# Editing a minibinder against the ribosome-associated translation inhibitor RaiA

## The starting design

The starting design is a 91-residue minibinder that meets bacterial RaiA with its first strand and first helix. All structures and outcomes here are computed, and every statement about binding rests on a prediction of the interface, not a measurement.

Target sequence: MEFTLTTRHFQPTETLRSRIEKHMEKLDRFNSLIQHVEVILDLDGNMRKAEIVLKTKKNIITAKATNHDPYTAFDQAYKKLKSQLVKLDDRIREHNGK

Starting binder sequence: MKVDATYKFSKKGLKPTITFESGDILTLEVEKKDGSNISNKIVDDILNAVNEVAEKAKSAEEFKSLLKSKVEEIEKKSGKKLKYEFELKKN

In silico complex, binder last:
């Protein structure tokens, strides 16, 4: 899956990139719905702020989390995003299939 | 030097966009020349090269020059043909 990663006030490691990519691959079942995914990680003091913006044809889904650990911040934001995406997909299928 | 980076990752390649404190913007776009999927090793080597150059470079022009040299080295070491383009937009 295609995605963008923006880091602010720190540089990403290959381990961080790999983790994000593996999580994005888990969204491949929604690939026809997803137009763009952007991951934004920002170091704010000692805290990592994670934001994920997912754009569909008609909707924008945003999820945010903050943690001392950038991996945890991303994981928490991803979990929220996936929950919203599943609900959106269910609504679209319900509208189309009914 | 202090930079912000945005990476666009896809199966075909990557596109780092480096924003300097001056407002200058350096864009690099890298794909395999034959259009096949790029390996994670090449992607991670380029990501590491950006990080290494950020530690050494003192200007956007030097950043571009050093990064270009590292990309050429990565291509040679990989044994793969790459296509890549650099664009430096001055503020």

The binder's strand runs antiparallel to a RaiA strand, with backbone hydrogen bonds from binder Ala5, Tyr7 and Phe9 to target Thr7, Leu5 and Phe3, respectively. Along the binder's helix, Val43, Asp44, Leu47 and Asn51 face the stretch of RaiA from Gln11 to Arg17. Edited residues below always belong to the binder.

## Round 1: Phe9 to Asn

Besides pairing with the RaiA strand, Phe9 rests against target Phe3, Leu5 and Arg17. With Asn in its place, the design ranks far worse and has no reliably predicted position on the target. A small polar amide probably cannot replace a ring on this largely nonpolar patch.

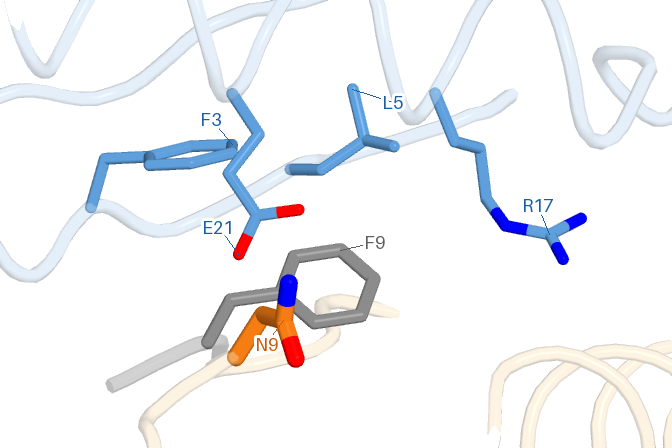
Phe9 to Asn near target Phe3, Leu5, Arg17 and Glu21, with the old side chain gray, the new one orange and target residues blue. In every panel, a dashed line is a polar contact in that particular model; the text goes by what most predictions agree on, which may be fewer bonds.

## Round 2: Ala5 to Leu, Tyr7 to Met, Lys8 to Tyr, Asn48 to Arg

Ala5 and Tyr7 pair with the target backbone, Lys8 touches target Thr4 and forms a salt bridge with Glu2, and Asn48 grazes target Glu14. The set ranks worse. Leu5 reaches target Gln11, but Met7 and Tyr8 only skim the RaiA strand, and Arg48 finds no lasting partner. Looser strand pairing may be responsible, though no single edit can be blamed.

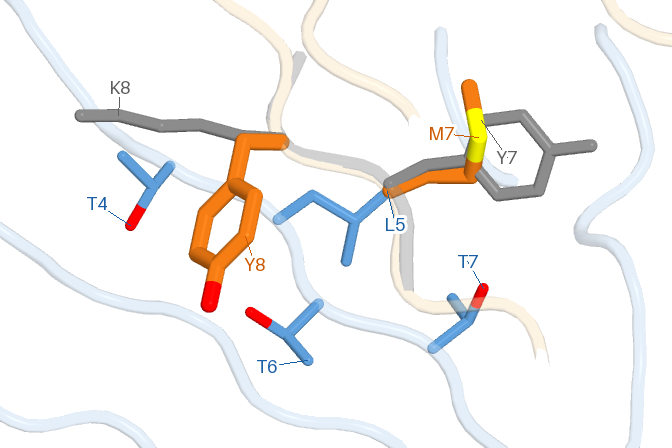
Lys8 to Tyr and Tyr7 to Met beside target Thr4, Leu5, Thr6 and Thr7, with the old binder laid onto the new pose.

## Round 3: Phe9 to Lys, Leu47 to Ile, Ala57 to Glu

Phe9 covers the patch around target Leu5, Leu47 lies against target Pro12, Thr13 and Arg17, and Ala57 is off the interface. These edits are expected to hurt greatly, and the binder's placement becomes uncertain. One plausible cause is the positive charge of Lys9 beside target Arg17.

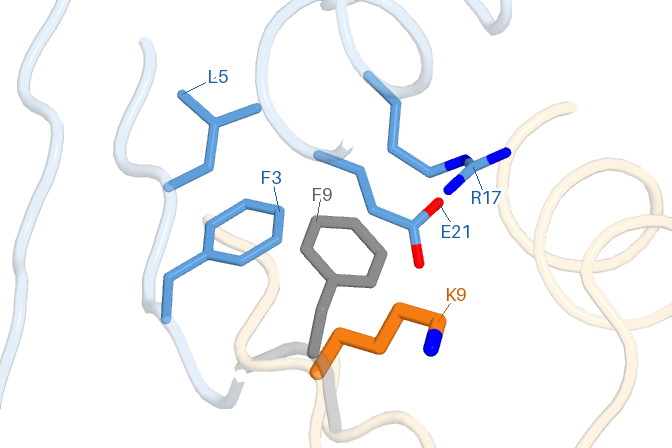
Phe9 to Lys near target Phe3, Leu5, Arg17 and Glu21, with the variant laid onto the earlier pose.

## Round 4: Ala5 to Asp, Tyr7 to Leu, Lys8 to Gly, Phe9 to Ala

Ala5, Tyr7 and Phe9 supply the strand pairing, while Lys8 bridges to target Glu2. Predicted affinity falls sharply, and no dependable complex emerges. Ala9 lacks the ring, and Asp and Gly are poor strand formers, so both packing and backbone shape may suffer.

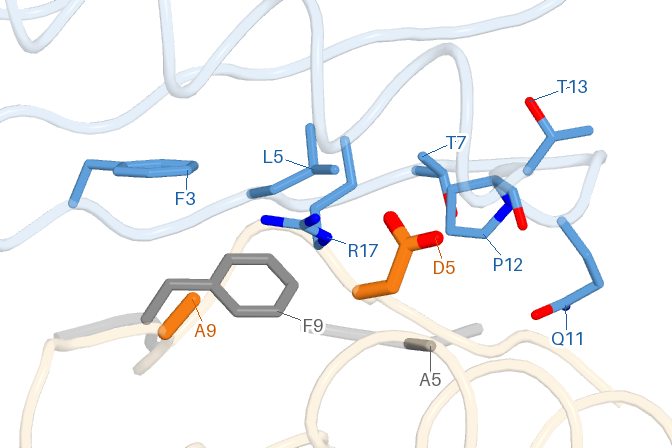
Phe9 to Ala and Ala5 to Asp near target Phe3, Leu5, Thr7, Gln11 and Arg17, with the variant laid onto the earlier pose.

## Round 5: Ala5 to Ser, Tyr7 to Gly, Phe9 to Ser, Ser10 to Lys

The same pairing residues change, along with Ser10, which touches target Glu2. The variant ranks far below the starting design, with its docking unresolved. Removing both aromatic side chains probably leaves the strand too flexible and with little surface to bury.

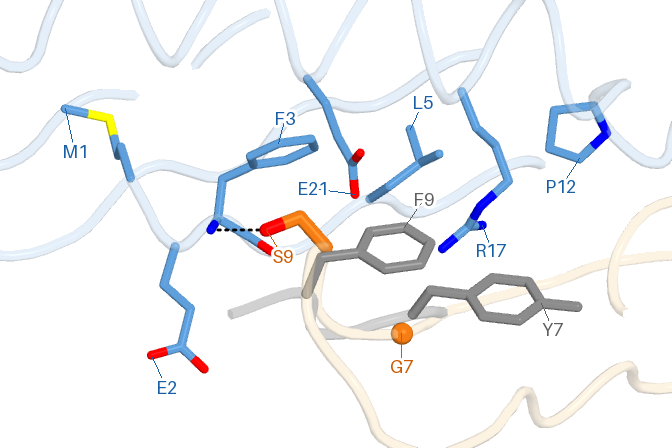
Phe9 to Ser and Tyr7 to Gly near target Phe3, Leu5, Pro12 and Arg17.

## Round 6: Phe9 to Arg

This edit replaces only the ring that contacts target Phe3, Leu5 and Arg17. It is expected to reduce affinity greatly, and the prediction settles on no clear arrangement. Arg is large and has a flat end, but its charge likely suits neither the nonpolar residues nor the target's own arginine.

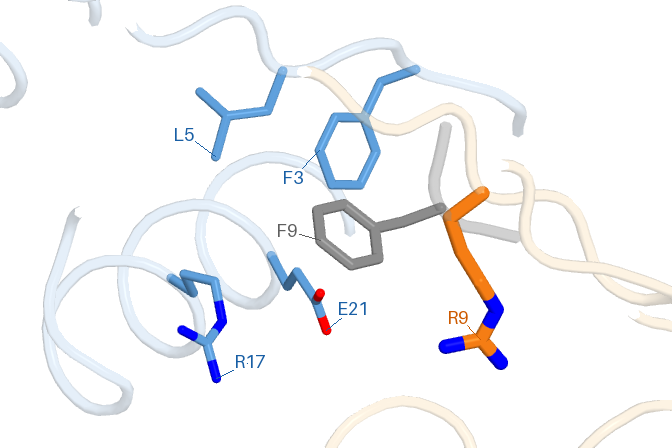
Phe9 to Arg near target Phe3, Leu5, Arg17 and Glu21.

## Round 7: Leu47 to Phe

Leu47 sits against target Pro12, Thr13 and Arg17. The Phe variant ranks far worse. Its ring touches target Pro12, Glu14 and Arg17, and binder Asp4 gains contacts with target Arg8 and His9. However, binder Lys8 loses its salt bridge and binder Val43 leaves target Arg17, suggesting that the bulkier side chain disturbs the wider fit.

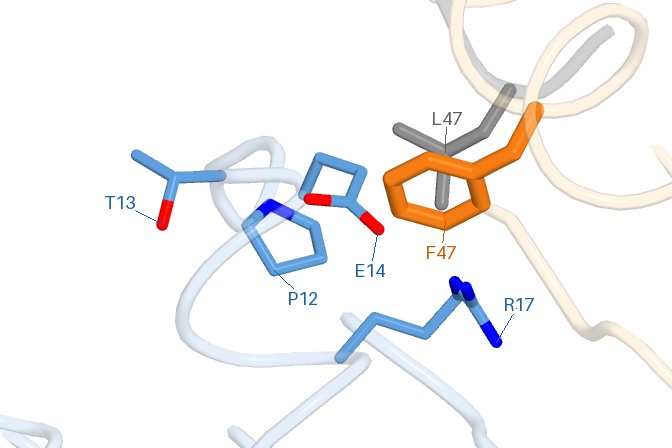
Leu47 to Phe among target Pro12, Thr13, Glu14 and Arg17.

## Round 8: Asp4 to Gln, Tyr7 to Phe, Asp44 to Ser

Asp4 brushes target Arg8, Tyr7 pairs with target Leu5, and Asp44 forms a salt bridge with target Arg17 close to the like-charged Glu14. Together the edits are expected to hurt badly, leaving no trustworthy binding mode. Losing the salt bridge or the tyrosine hydroxyl could matter, but the effects cannot be separated.

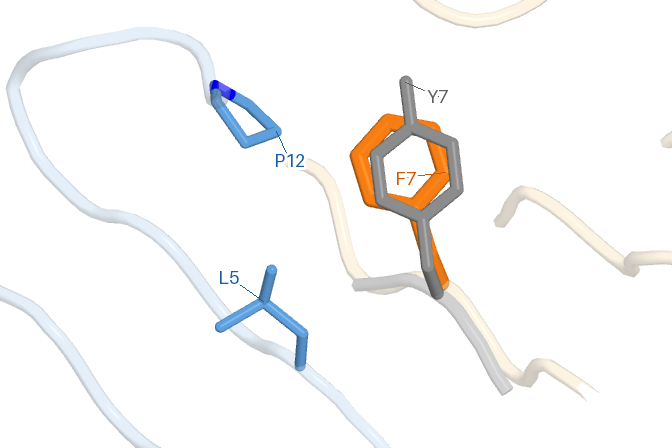
Tyr7 to Phe near target Leu5 and Pro12.

## Round 9: Phe9 to Thr, Lys11 to Gly, Leu47 to His

Phe9 and Leu47 both contact target Arg17, while Lys11, in a loop, lightly touches target Met1 and Glu25. The ranking drops steeply, and the binder cannot be placed with confidence. Thr suits a strand, but making positions 9 and 47 more polar probably gives up important packing.

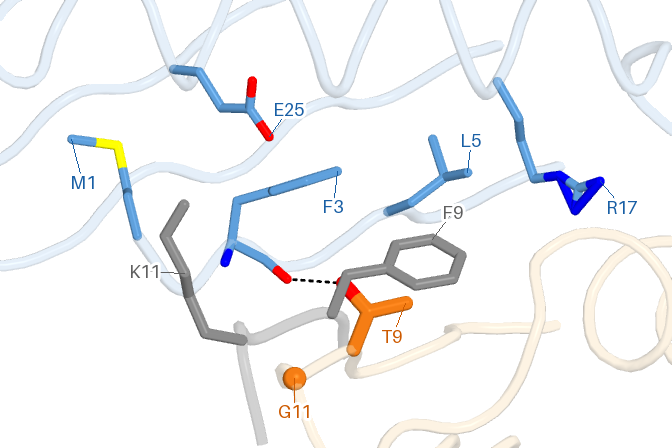
Phe9 to Thr and Lys11 to Gly near target Met1, Phe3, Leu5, Arg17 and Glu25.

## Round 10: Lys33 to Leu

Lys33 lies in a loop and has no persistent contact with RaiA. The edit ranks better and is carried forward, giving a new best design so far. Leu33 does not engage the target either, so the contacts do not explain the gain.

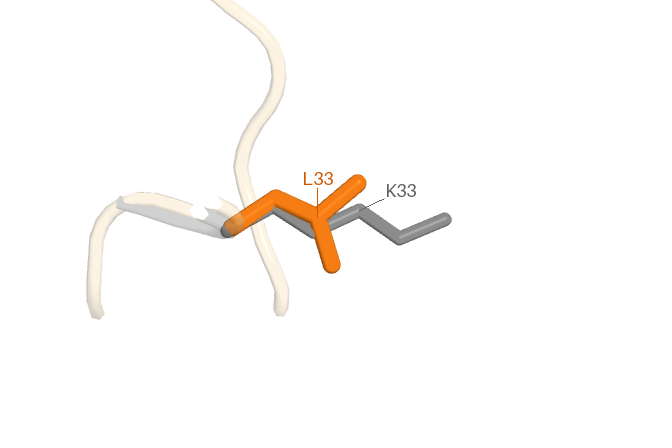
Lys33 to Leu, with no target residue close enough to draw.

## Round 11: Lys8 to Arg

Lys8 touches target Thr4 and forms the salt bridge with Glu2. Arg leaves the ranking about level and is not kept. It still lies against target Glu2 but makes no salt bridge, which suggests that this ion pair is dispensable.

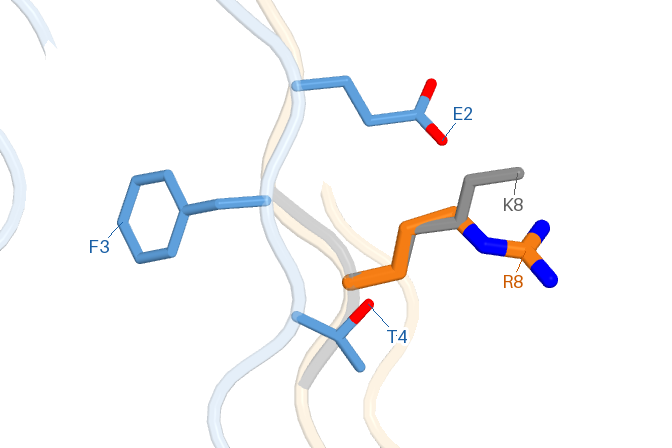
Lys8 to Arg beside target Glu2, Phe3 and Thr4.

## Round 12: Asp4 to Glu, Phe9 to Asp, Val43 to Ala, Asn51 to Arg

Asp4 skims target Thr7 to His9, and Phe9 and Val43 both touch target Arg17. Asn51 contacts target Gln11 and hydrogen bonds to the Pro12 backbone. A large loss of affinity is expected, and the complex is poorly defined. Any attraction between Asp9 and target Arg17 seems unable to offset the lost packing and the other changes.

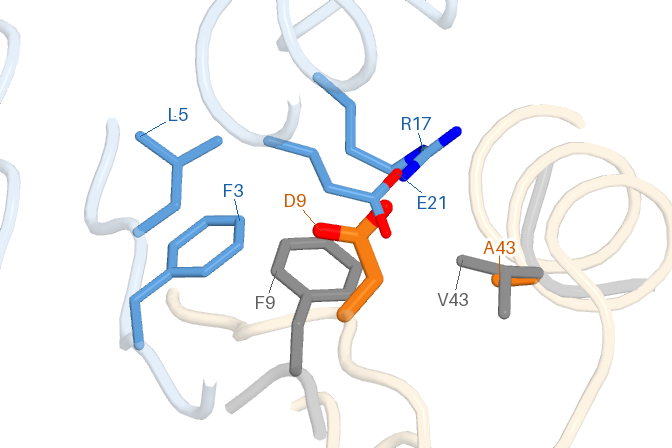
Phe9 to Asp and Val43 to Ala near target Phe3, Leu5, Arg17 and Glu21, with the variant laid onto the earlier pose.

## Round 13: Ala5 to Thr, Lys8 to Asn, Asp44 to Tyr, Leu47 to Val

Ala5 pairs with target Thr7, Lys8 and Asp44 bridge to target Glu2 and Arg17, and Leu47 covers target Pro12. This combination ranks far worse than the best design so far. Thr5 adds hydrogen bonds to target Thr7 and Gln11, Asn8 bonds to target Glu2, and Tyr44 lies on target Glu14 and Arg17. Yet Val47 hardly reaches RaiA, and binder Phe9 loses target Leu5. The new hydrogen bonds apparently do not repay the lost packing and salt bridges.

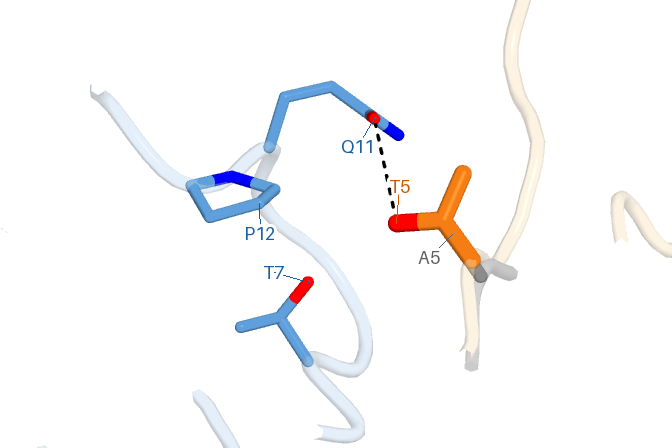
Ala5 to Thr near target Thr7, Gln11 and Pro12.

## Round 14: Tyr7 to Lys, Phe9 to Tyr, Val43 to Ile

In the best design so far, Tyr7 pairs with target Leu5 and also touches Pro12, while Phe9 and Val43 meet target Arg17. The edits are expected to hurt considerably, and no convincing pose remains. The added hydroxyl at position 9 may fit poorly, but losing the ring at position 7 could equally be the cause.

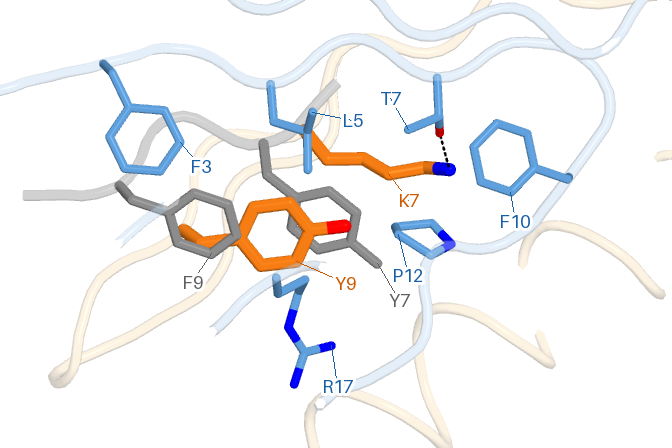
Phe9 to Tyr and Tyr7 to Lys near target Phe3, Leu5, Phe10, Pro12 and Arg17.

## Round 15: Asp44 to Tyr

Asp44 sits by target Glu14 and forms a salt bridge with Arg17. On its own, Tyr ranks far worse. It touches only target Glu14, and binder Val3, Lys8 and Leu47 lose contacts with target Gln11, Glu2 and Pro12, respectively. The like-charge pairing is gone, but the large ring probably unsettles the interface while giving up the bond to target Arg17.

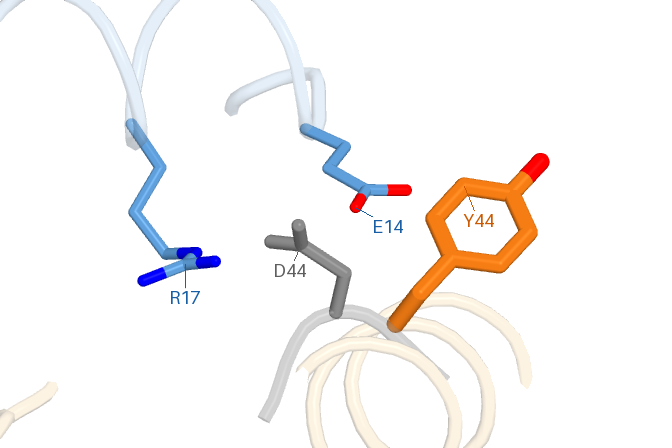
Asp44 to Tyr beside target Glu14 and Arg17.

## Round 16: Lys8 to Arg, Lys56 to Ser, Lys64 to Glu, Tyr84 to Phe

Only Lys8 has steady target contacts, with Glu2 and Thr4. Lys56 and Lys64 are in helices, and Tyr84 is in the fourth strand. The set is expected to enhance affinity, and all four edits join the best design so far.

The binder slides along the RaiA strand: Ala5 now pairs with target His9 instead of Thr7, and Phe9 with target Leu5 instead of Phe3. Binder Asp4 gains a hydrogen bond to target His9, while Arg8 only grazes target Thr4 to Thr6. Since Arg8 alone made little difference, the remote edits probably contribute, though the contacts do not show how.

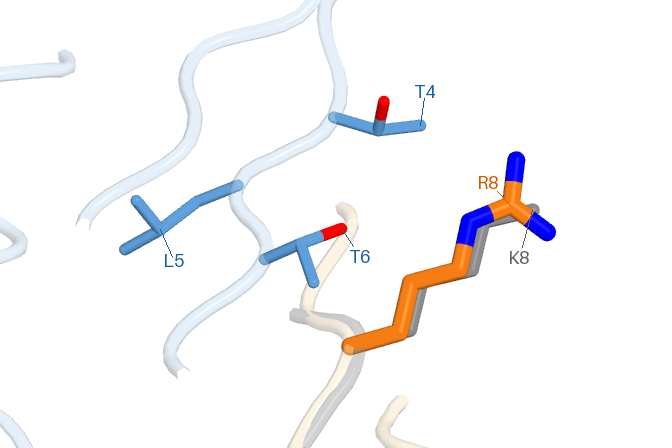
Lys8 to Arg near target Thr4, Leu5 and Thr6, with the old binder laid onto the new pose.

## Round 17: Asp4 to Asn, Phe9 to Trp, Leu47 to Arg, Val50 to Leu

In the shifted pose, Asp4 bonds to target His9, and Phe9 lies against target Leu5, Pro12 and Arg17. Leu47 touches and makes a backbone hydrogen bond with target Gln11, which Val50 brushes. The variant ranks much worse, with no secure placement. Trp may be too large for the site, although Arg47 and the other edits could share the blame.

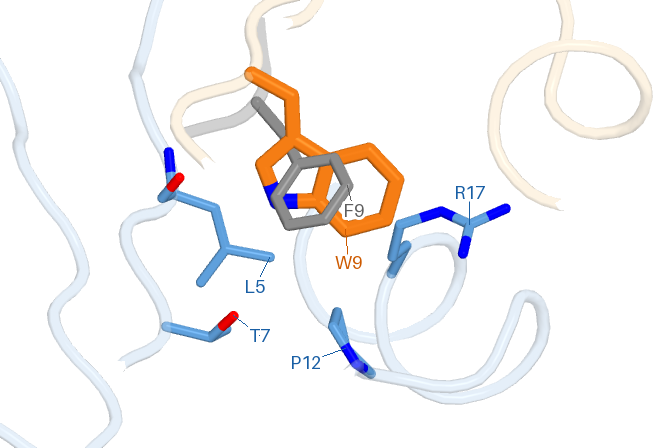
Phe9 to Trp near target Leu5, Thr7, Pro12 and Arg17, with the variant laid onto the earlier pose.

## Round 18: Ala5 to Pro, Pro16 to Ile, Asp44 to Asn

Ala5 pairs with target His9, Pro16 lies off the interface in the second strand, and Asp44 bridges to target Arg17 near Glu14. These edits are expected to help, and all three are kept.

Pro5 retains the backbone bond and rests against target His9 and Phe10. Asn44 hydrogen bonds to both target Glu14 and Arg17, plausibly relieving repulsion without adding bulk. Ile16 stays clear of RaiA but may steady its own strand. Binder Thr6 and Asn40 lose contacts with target Arg8 and Glu14, respectively. No edit can be credited individually.

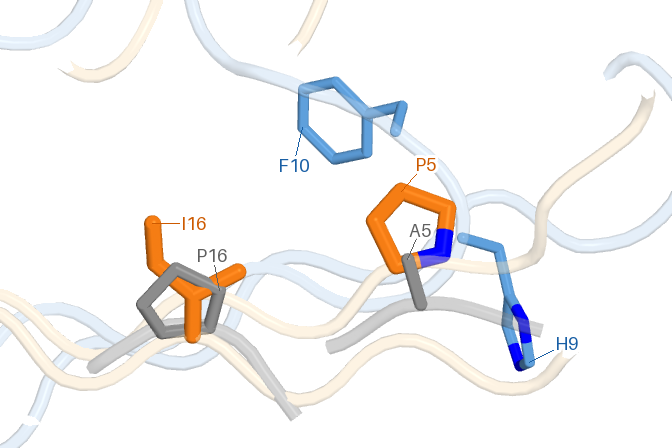
Ala5 to Pro and Pro16 to Ile, with target His9 and Phe10.

## The final design

The design from round 18 is the best overall. It ranks far better than the start and has a confidently predicted interface. It carries Ala5 to Pro, Lys8 to Arg, Pro16 to Ile, Lys33 to Leu, Asp44 to Asn, Lys56 to Ser, Lys64 to Glu and Tyr84 to Phe.

Final binder sequence: MKVDPTYRFSKKGLKITITFESGDILTLEVEKLDGSNISNKIVNDILNAVNEVAESAKSAEEFESLLKSKVEEIEKKSGKKLKFEFELKKN

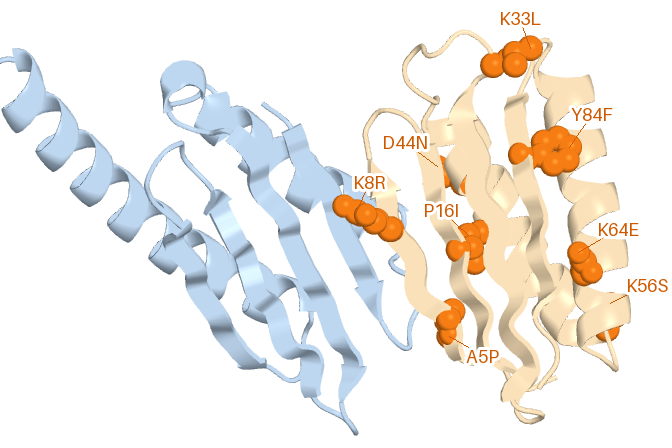
The final complex, with RaiA pale blue, the binder pale orange and side chains that differ from the start as orange spheres.

## What RaiA wants from a binder

The predictions favor a strand that pairs through binder positions 5, 7 and 9 with target His9, Thr7 and Leu5. Position 9 favors Phe, lying against target Leu5, Pro12 and Arg17. Every variant replacing it ranks far worse, although only Asn and Arg are tested alone. With less direct support, the strand favors Tyr7 to cover target Phe10 and bond to Gln11, a compact Pro5 against target His9 and Phe10, and Asp4 to bond to target His9.

On the helix, the predictions favor a medium-sized nonpolar Leu47 and a polar Asn51 at target Gln11. Position 44 suits a short hydrogen-bonding side chain such as Asn, able to meet both target Glu14 and Arg17.

The changes to avoid are small, polar or charged residues at position 9, bulky rings at 44 or 47, and probably Gly in the pairing strand. Edits away from the interface can also improve the ranking, for reasons the contacts leave open.